The target is a DNA-binding transcriptional regulator of the Lrp family. Its binding site comprises a helix, a strand whose backbone is available for pairing, and the neighbouring loops.

Target sequence: MRIEIDETDRAMLRLLAADGGMNAGALGRVLGISQPAAWRRLRRLEEAGVIAARRPVLDQPALGFDVTVFLGVKLATRGRVSLDDFERAAAAIPEVQTIQHVLGLFDYRLRVVARDIGDFERVLRRRILTLPGVGQVEANVMMSEERRPGPLGPPDPPGGAV

Starting minibinder, 87 residues: SEHAKAARIMKQLLDFAEAAGKKVEILKKTPDGRYIEIKITFKVPDLQSDNPNDEILYKSIWVFIYYKDGTPAVSILITPLAKIKNN

The binder's fourth strand pairs with target Val137, Ala139 and Val141, while its first helix lies against target Ile117 and Glu121. Its second strand meets target Arg125 and Leu129, and the following loop reaches target Pro132.

All structures and binding outcomes here come from computation, not experiment. Each variant makes substitutions in the best binder so far, called the reference, and is compared with it.

## Variant 1: Gln48Tyr and Tyr58Leu

Together, Gln48Tyr and Tyr58Leu underperform the starting design in silico. Loop position 48 still touches target Pro132, and strand position 58 still touches target Leu129, but binder Leu77 and Pro80 lose their contacts with the target strand. Neither substitution can be blamed individually, and neither is kept.

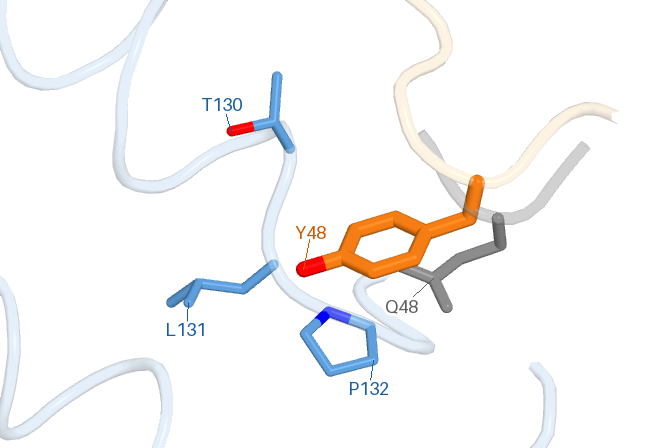
Gln48Tyr near target Thr130 and Pro132, with the old side chain gray, the new one orange and target residues blue. Each close-up shows one of several predicted models, with close polar atoms joined by dashes; the description keeps to bonds found in a majority of the models.

## Variant 2: Ser75Met

Ser75Met is predicted to be harmless, though no improvement. This fourth-strand position trades a hydrogen bond to target Asn140 for packing against target Glu138, while binder Arg8 loses its salt bridge to target Asp66. The gain and losses may cancel, and serine stays.

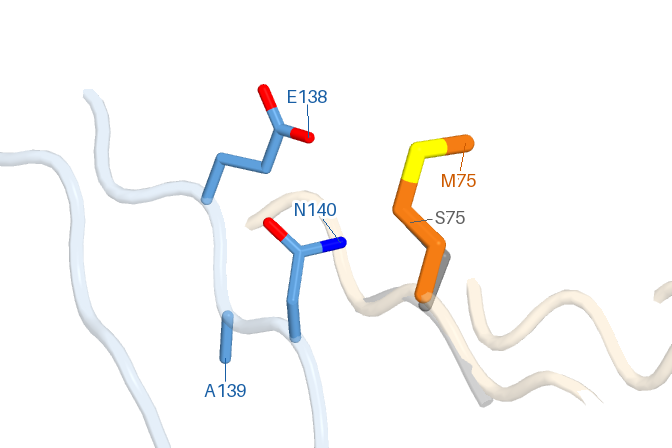
Ser75Met beside target Glu138, Ala139 and Asn140.

## Variant 3: Val44Met

With Val44Met, the modelled interaction gets weaker. In the second strand, valine rests against target Arg125 and Leu129; methionine keeps only the former, and binder Gln48 loses target Pro132. A short, branched side chain seems to fit better, and valine is retained.

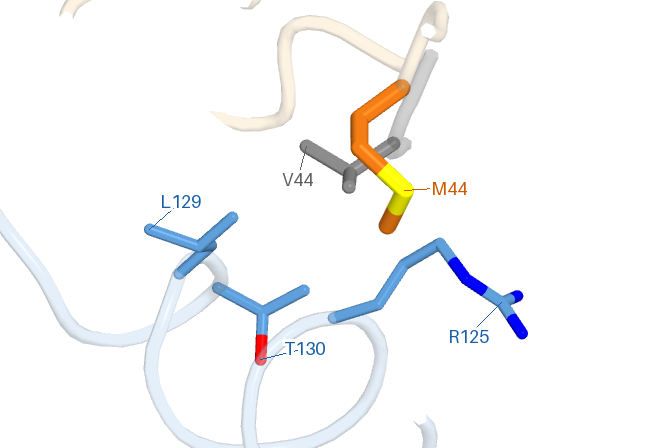
Val44Met near target Arg125, Leu129 and Thr130.

## Variant 4: Leu77Asn and Ile78Met

Combining Leu77Asn and Ile78Met leaves predicted binding about level. Position 77 exchanges packing against target Gln136 for a hydrogen bond to target Glu138. Met78 preserves isoleucine's contacts with target Leu124, Leu129 and Val137, backbone pairing included, and binder Tyr58 gains a hydrogen bond to the target Gly135 backbone. This hydrophobic patch appears to accept either side chain, but the reference is unchanged.

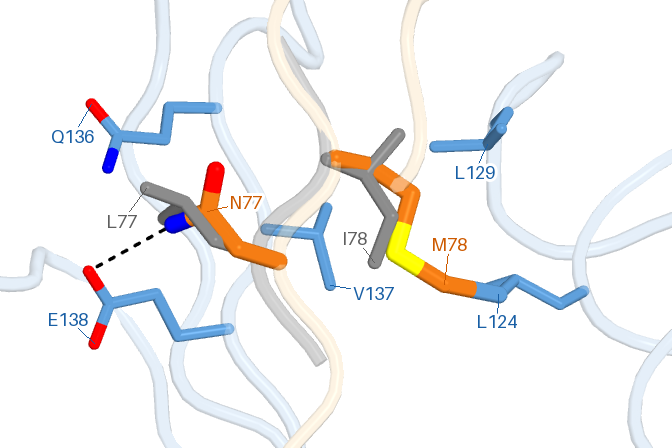
Leu77Asn and Ile78Met with target Leu124, Leu129, Gln136, Val137 and Glu138.

## Variant 5: Gln48Trp

The Gln48Trp variant is predicted to bind far more tightly and becomes the reference. Tryptophan keeps glutamine's contact with target Pro132 and adds a hydrogen bond to the backbone of target Thr130. Its indole plausibly suits this loop by offering both a broad face for proline and an NH donor. Elsewhere, binder Phe42 now reaches target Glu121, and binder Trp62 reaches target Phe120.

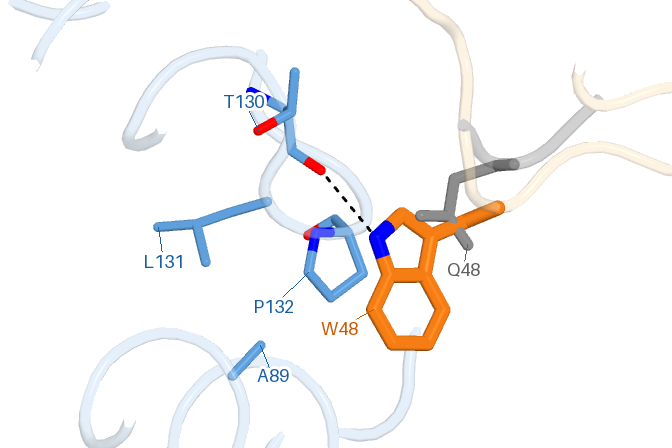
Gln48Trp beside target Thr130, Leu131 and Pro132.

## Variant 6: Arg8Phe and Leu13Asp

A binder carrying Arg8Phe and Leu13Asp is far less likely to bind, by the model, and both are dropped. In the reference helix, Arg8 forms a salt bridge with target Asp66, and Leu13 grazes target Ile117. The variant cannot be placed reliably, so its contacts are unknown. Removing the charge pair or putting a carboxylate near a hydrophobic surface could each be costly.

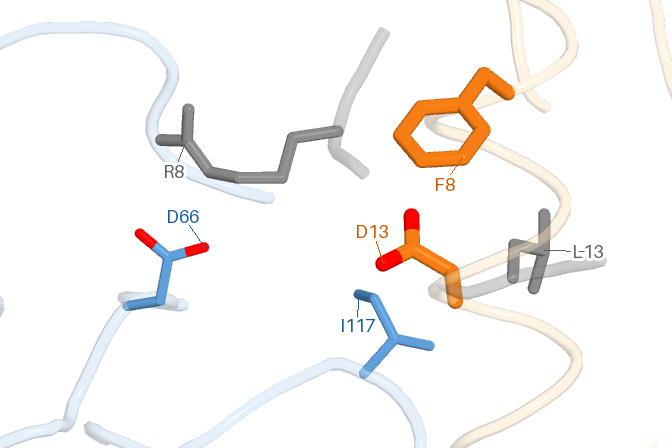
Arg8Phe and Leu13Asp, overlaid on the reference pose, near target Asp66 and Ile117.

## Variant 7: Pro45Leu

Pro45Leu is predicted to be harmful, so proline stays. Either residue only brushes target Thr130, and the contacts do not explain the result. Proline's restricted backbone may help position the nearby loop carrying binder Trp48.

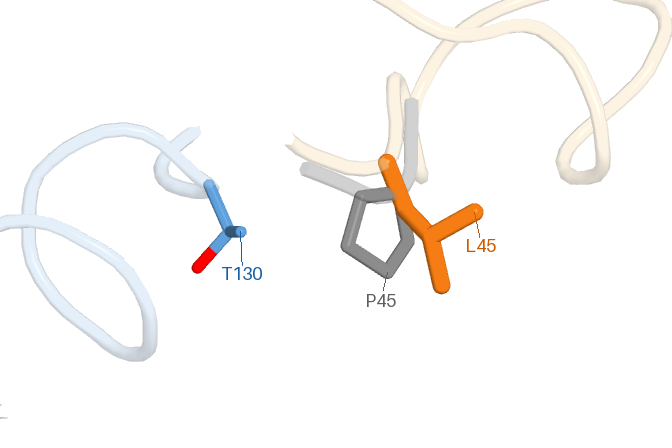
Pro45Leu next to target Thr130.

## Variant 8: Pro80Ile

Pro80Ile underperforms in silico and is set aside. Isoleucine meets target Gly135 as proline does, and binder Thr79 gains contact with target Gln136. Farther away, binder Phe42 loses target Glu121 and binder Val44 loses target Leu129, suggesting that a change in the fourth strand can unsettle the second.

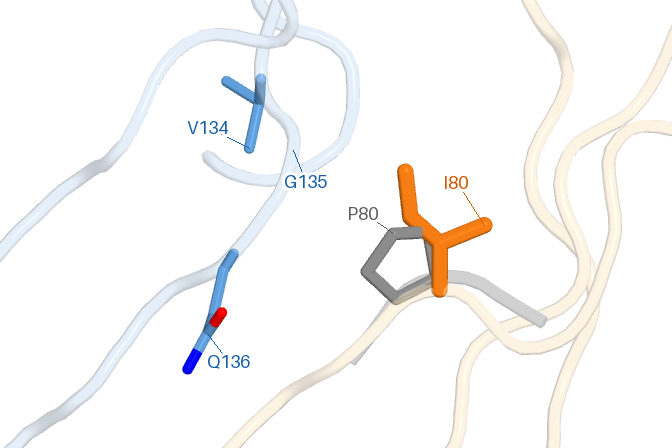
Pro80Ile alongside target Val134, Gly135 and Gln136.

## Variant 9: Trp48Met

The modelled interaction gets much weaker with Trp48Met. Methionine touches target Pro132 and also target Val81, but the hydrogen bond to target Thr130 disappears, as does the contact between binder Phe42 and target Glu121. Hydrophobicity alone apparently cannot replace a rigid ring bearing a donor, and tryptophan stays.

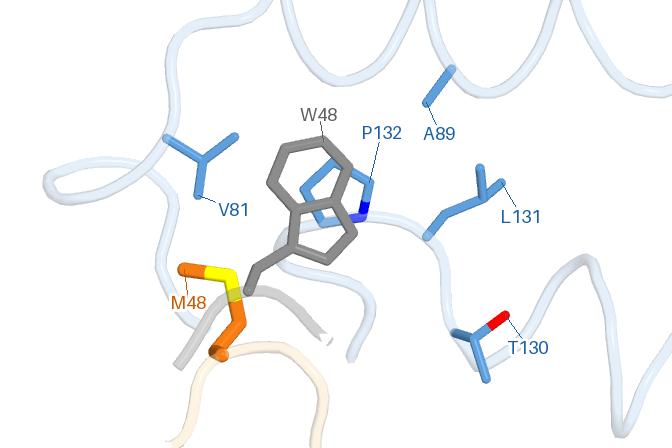
Trp48Met with target Val81, Thr130 and Pro132.

## Variant 10: Trp62Leu

After Trp62Leu, the binder is predicted to bind more weakly. From the third strand, tryptophan spans target Ile117, Phe120 and Glu121, whereas leucine makes no lasting contact, probably because it is too short. Binder Ile9, Leu13 and Thr79 gain contacts, but others with target Asp66 and Ser144 are lost. The reference keeps Trp62.

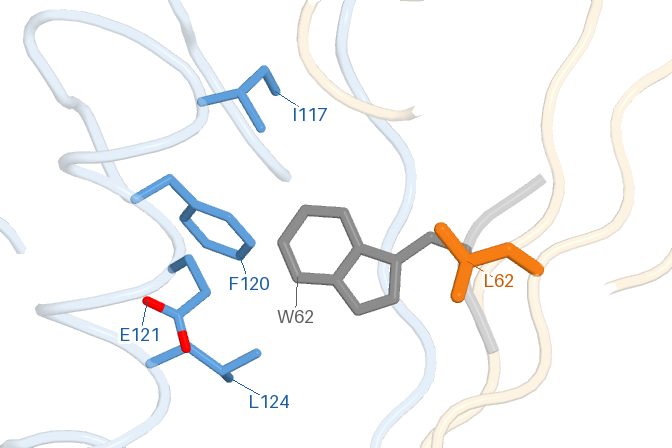
Trp62Leu facing target Ile117, Phe120 and Glu121.

## Variant 11: Trp48Asp

Trp48Asp underperforms by a wide margin in silico and is discarded. Aspartate hydrogen-bonds to the backbone of target Gly133 but gives up target Thr130 and Pro132, and binder Phe42 again loses target Glu121. A hydrogen bond from a small, charged group seems a poor exchange for covering the proline ring.

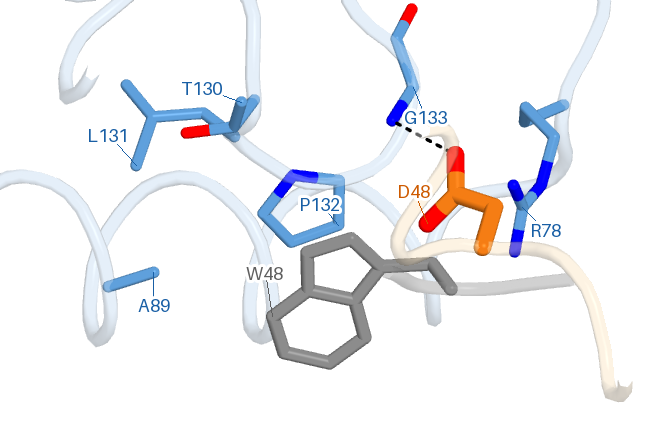
Trp48Asp near target Thr130, Pro132 and Gly133.

## Variant 12: Val44Glu

Val44Glu is predicted to be very harmful and is not kept. Glutamate forms a salt bridge with target Arg125 but loses valine's contact with target Leu129. Binder Gln12, Phe42 and Tyr58 also lose interactions. As with methionine, leaving the leucine may be the problem, here compounded by a charge beside a nonpolar patch.

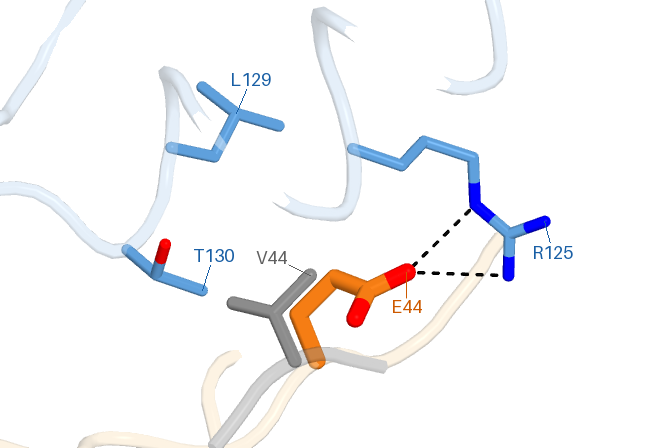
Val44Glu beside target Arg125 and Leu129.

## Variant 13: Val44Lys

Val44Lys makes the design far less likely to bind, by the model. No dependable bound arrangement emerges, so lysine's contacts cannot be read. It might repel target Arg125 and match target Leu129 poorly, whereas valine sits against both. With either charge disfavored, valine remains.

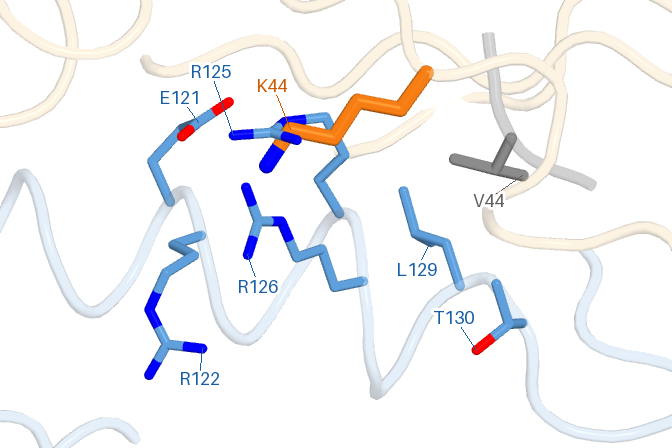
Val44Lys, superimposed on the reference pose, near target Arg125, Arg126 and Leu129.

## Variant 14: Ile76Leu

The Ile76Leu variant is predicted to bind much more weakly and is rejected. Leucine retains packing and backbone pairing with target Ala139 but loses target Phe120. Binder Phe16 and Phe42 also lose target Gly118 and Glu121, respectively. Since leucine and isoleucine are isomers, shape is the likely cause: moving the branch may disturb the fit against the target helix.

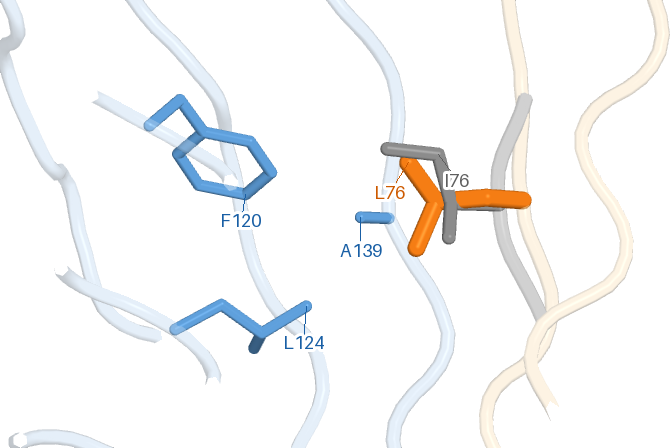
Ile76Leu with target Phe120, Leu124 and Ala139.

## Variant 15: Lys22Asp and Ile76Ala

Lys22Asp with Ile76Ala outperforms the reference in silico, and both are carried forward alongside Trp48. Lysine has no stable target partner at loop position 22, whereas aspartate forms a salt bridge with target Arg125. Ala76 keeps only the backbone hydrogen bond to target Ala139. Binder Leu13 gains target Glu121, and binder Phe16 gains target Arg122 and Arg125, while some contacts with target Asp66 and Ser144 disappear.

Neither substitution is tested alone, so the credit belongs to the pair. Alanine also gives up target Phe120, so that loss alone is a doubtful explanation for the leucine result; a small residue may allow a fit that leucine obstructs.

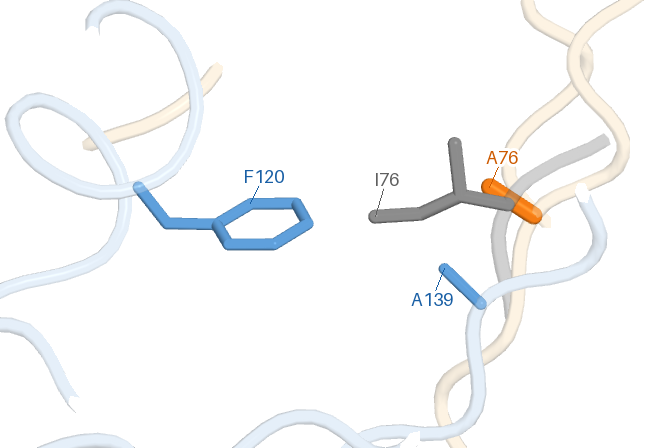
Ile76Ala near target Phe120 and Ala139.

## Variant 16: Tyr58Phe and Pro72Ile

The modelled interaction is essentially unchanged by Tyr58Phe and Pro72Ile, and the reference stands. Phenylalanine lies against target Leu129 as tyrosine does, suggesting that the hydroxyl is dispensable. Isoleucine has a more glancing contact with target Met143 than proline, and binder Glu2 loses its hydrogen bond to target Ser144.

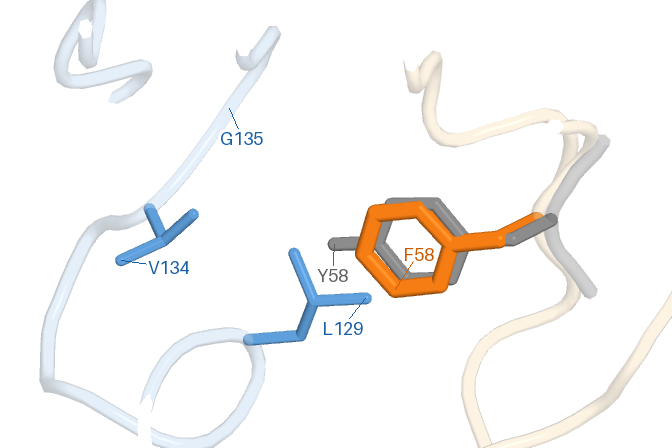
Tyr58Phe beside target Leu129, Val134 and Gly135.

## Variant 17: Ile9Tyr and Phe42Leu

Ile9Tyr plus Phe42Leu roughly matches the reference in silico and is not adopted. Tyrosine keeps target Ile117 and extends to target Val67, Val141 and Met143, while the smaller Leu42 keeps target Arg125 but loses target Leu129. Other contacts along the binder helix rearrange. A gain at one position may mask a loss at the other.

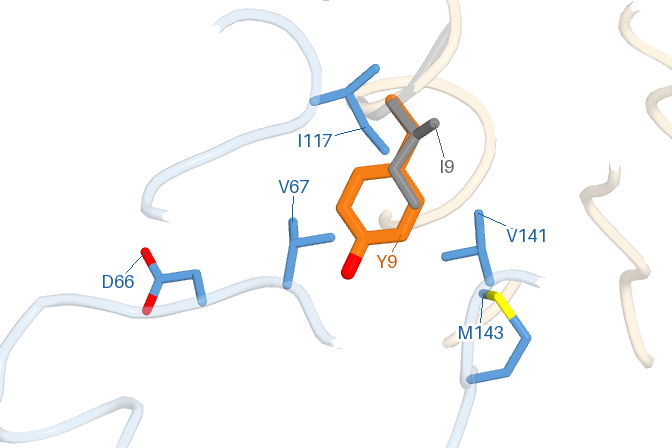
Ile9Tyr among target Val67, Ile117, Val141 and Met143.

## Variant 18: Glu2Tyr and Asp22Glu

Glu2Tyr and Asp22Glu are predicted to be neutral together, leaving the reference in place. Tyrosine keeps contact with target Met143 and replaces a hydrogen bond to target Ser144 with packing; binder Thr71 also reaches that methionine. Glu22 preserves the salt bridge to target Arg125, suggesting that charge matters more than length there.

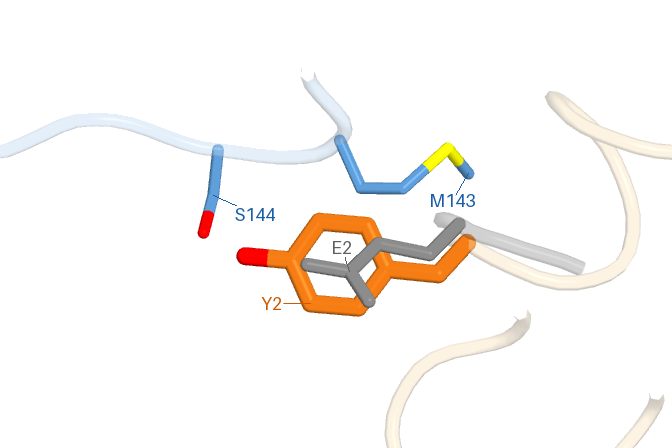
Glu2Tyr next to target Met143 and Ser144.

## What the predictions favor

The best design is variant 15, which carries Lys22Asp, Gln48Trp and Ile76Ala and is predicted to bind far more tightly than the start, with a confidently modelled interface.

Final sequence: SEHAKAARIMKQLLDFAEAAGDKVEILKKTPDGRYIEIKITFKVPDLWSDNPNDEILYKSIWVFIYYKDGTPAVSALITPLAKIKNN

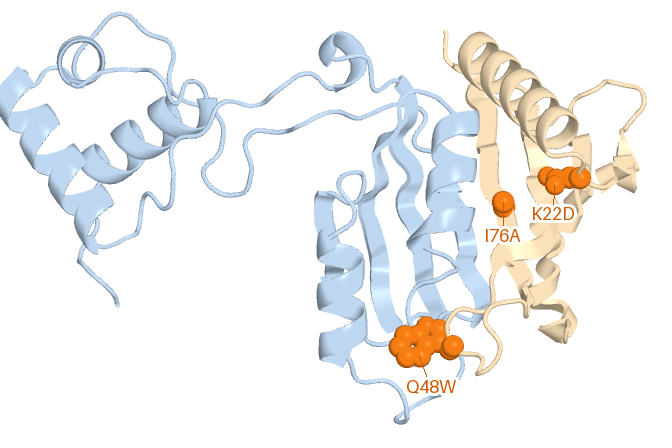
The final complex, with the target pale blue, the binder pale orange and side chains that differ from the start as orange spheres.

The predictions favor a binder that pairs with the target strand through positions 74, 76 and 78, with a hydrophobic side chain at 78 facing target Leu124 and Leu129. Tryptophan at 48, against target Pro132, gives the clearest single gain, although its hydrogen bond to target Thr130 is absent from the final model. They also favor a large aromatic at 62 against the target helix, compact valine at 44, and prolines at 45 and 80. An acidic residue at 22, near target Arg125, is favored in combination with alanine at 76.

The choices to avoid, by the model, are a charge or methionine at 44, methionine or aspartate at 48, leucine at 62 or 76, and the pairs Arg8Phe with Leu13Asp and Gln48Tyr with Tyr58Leu.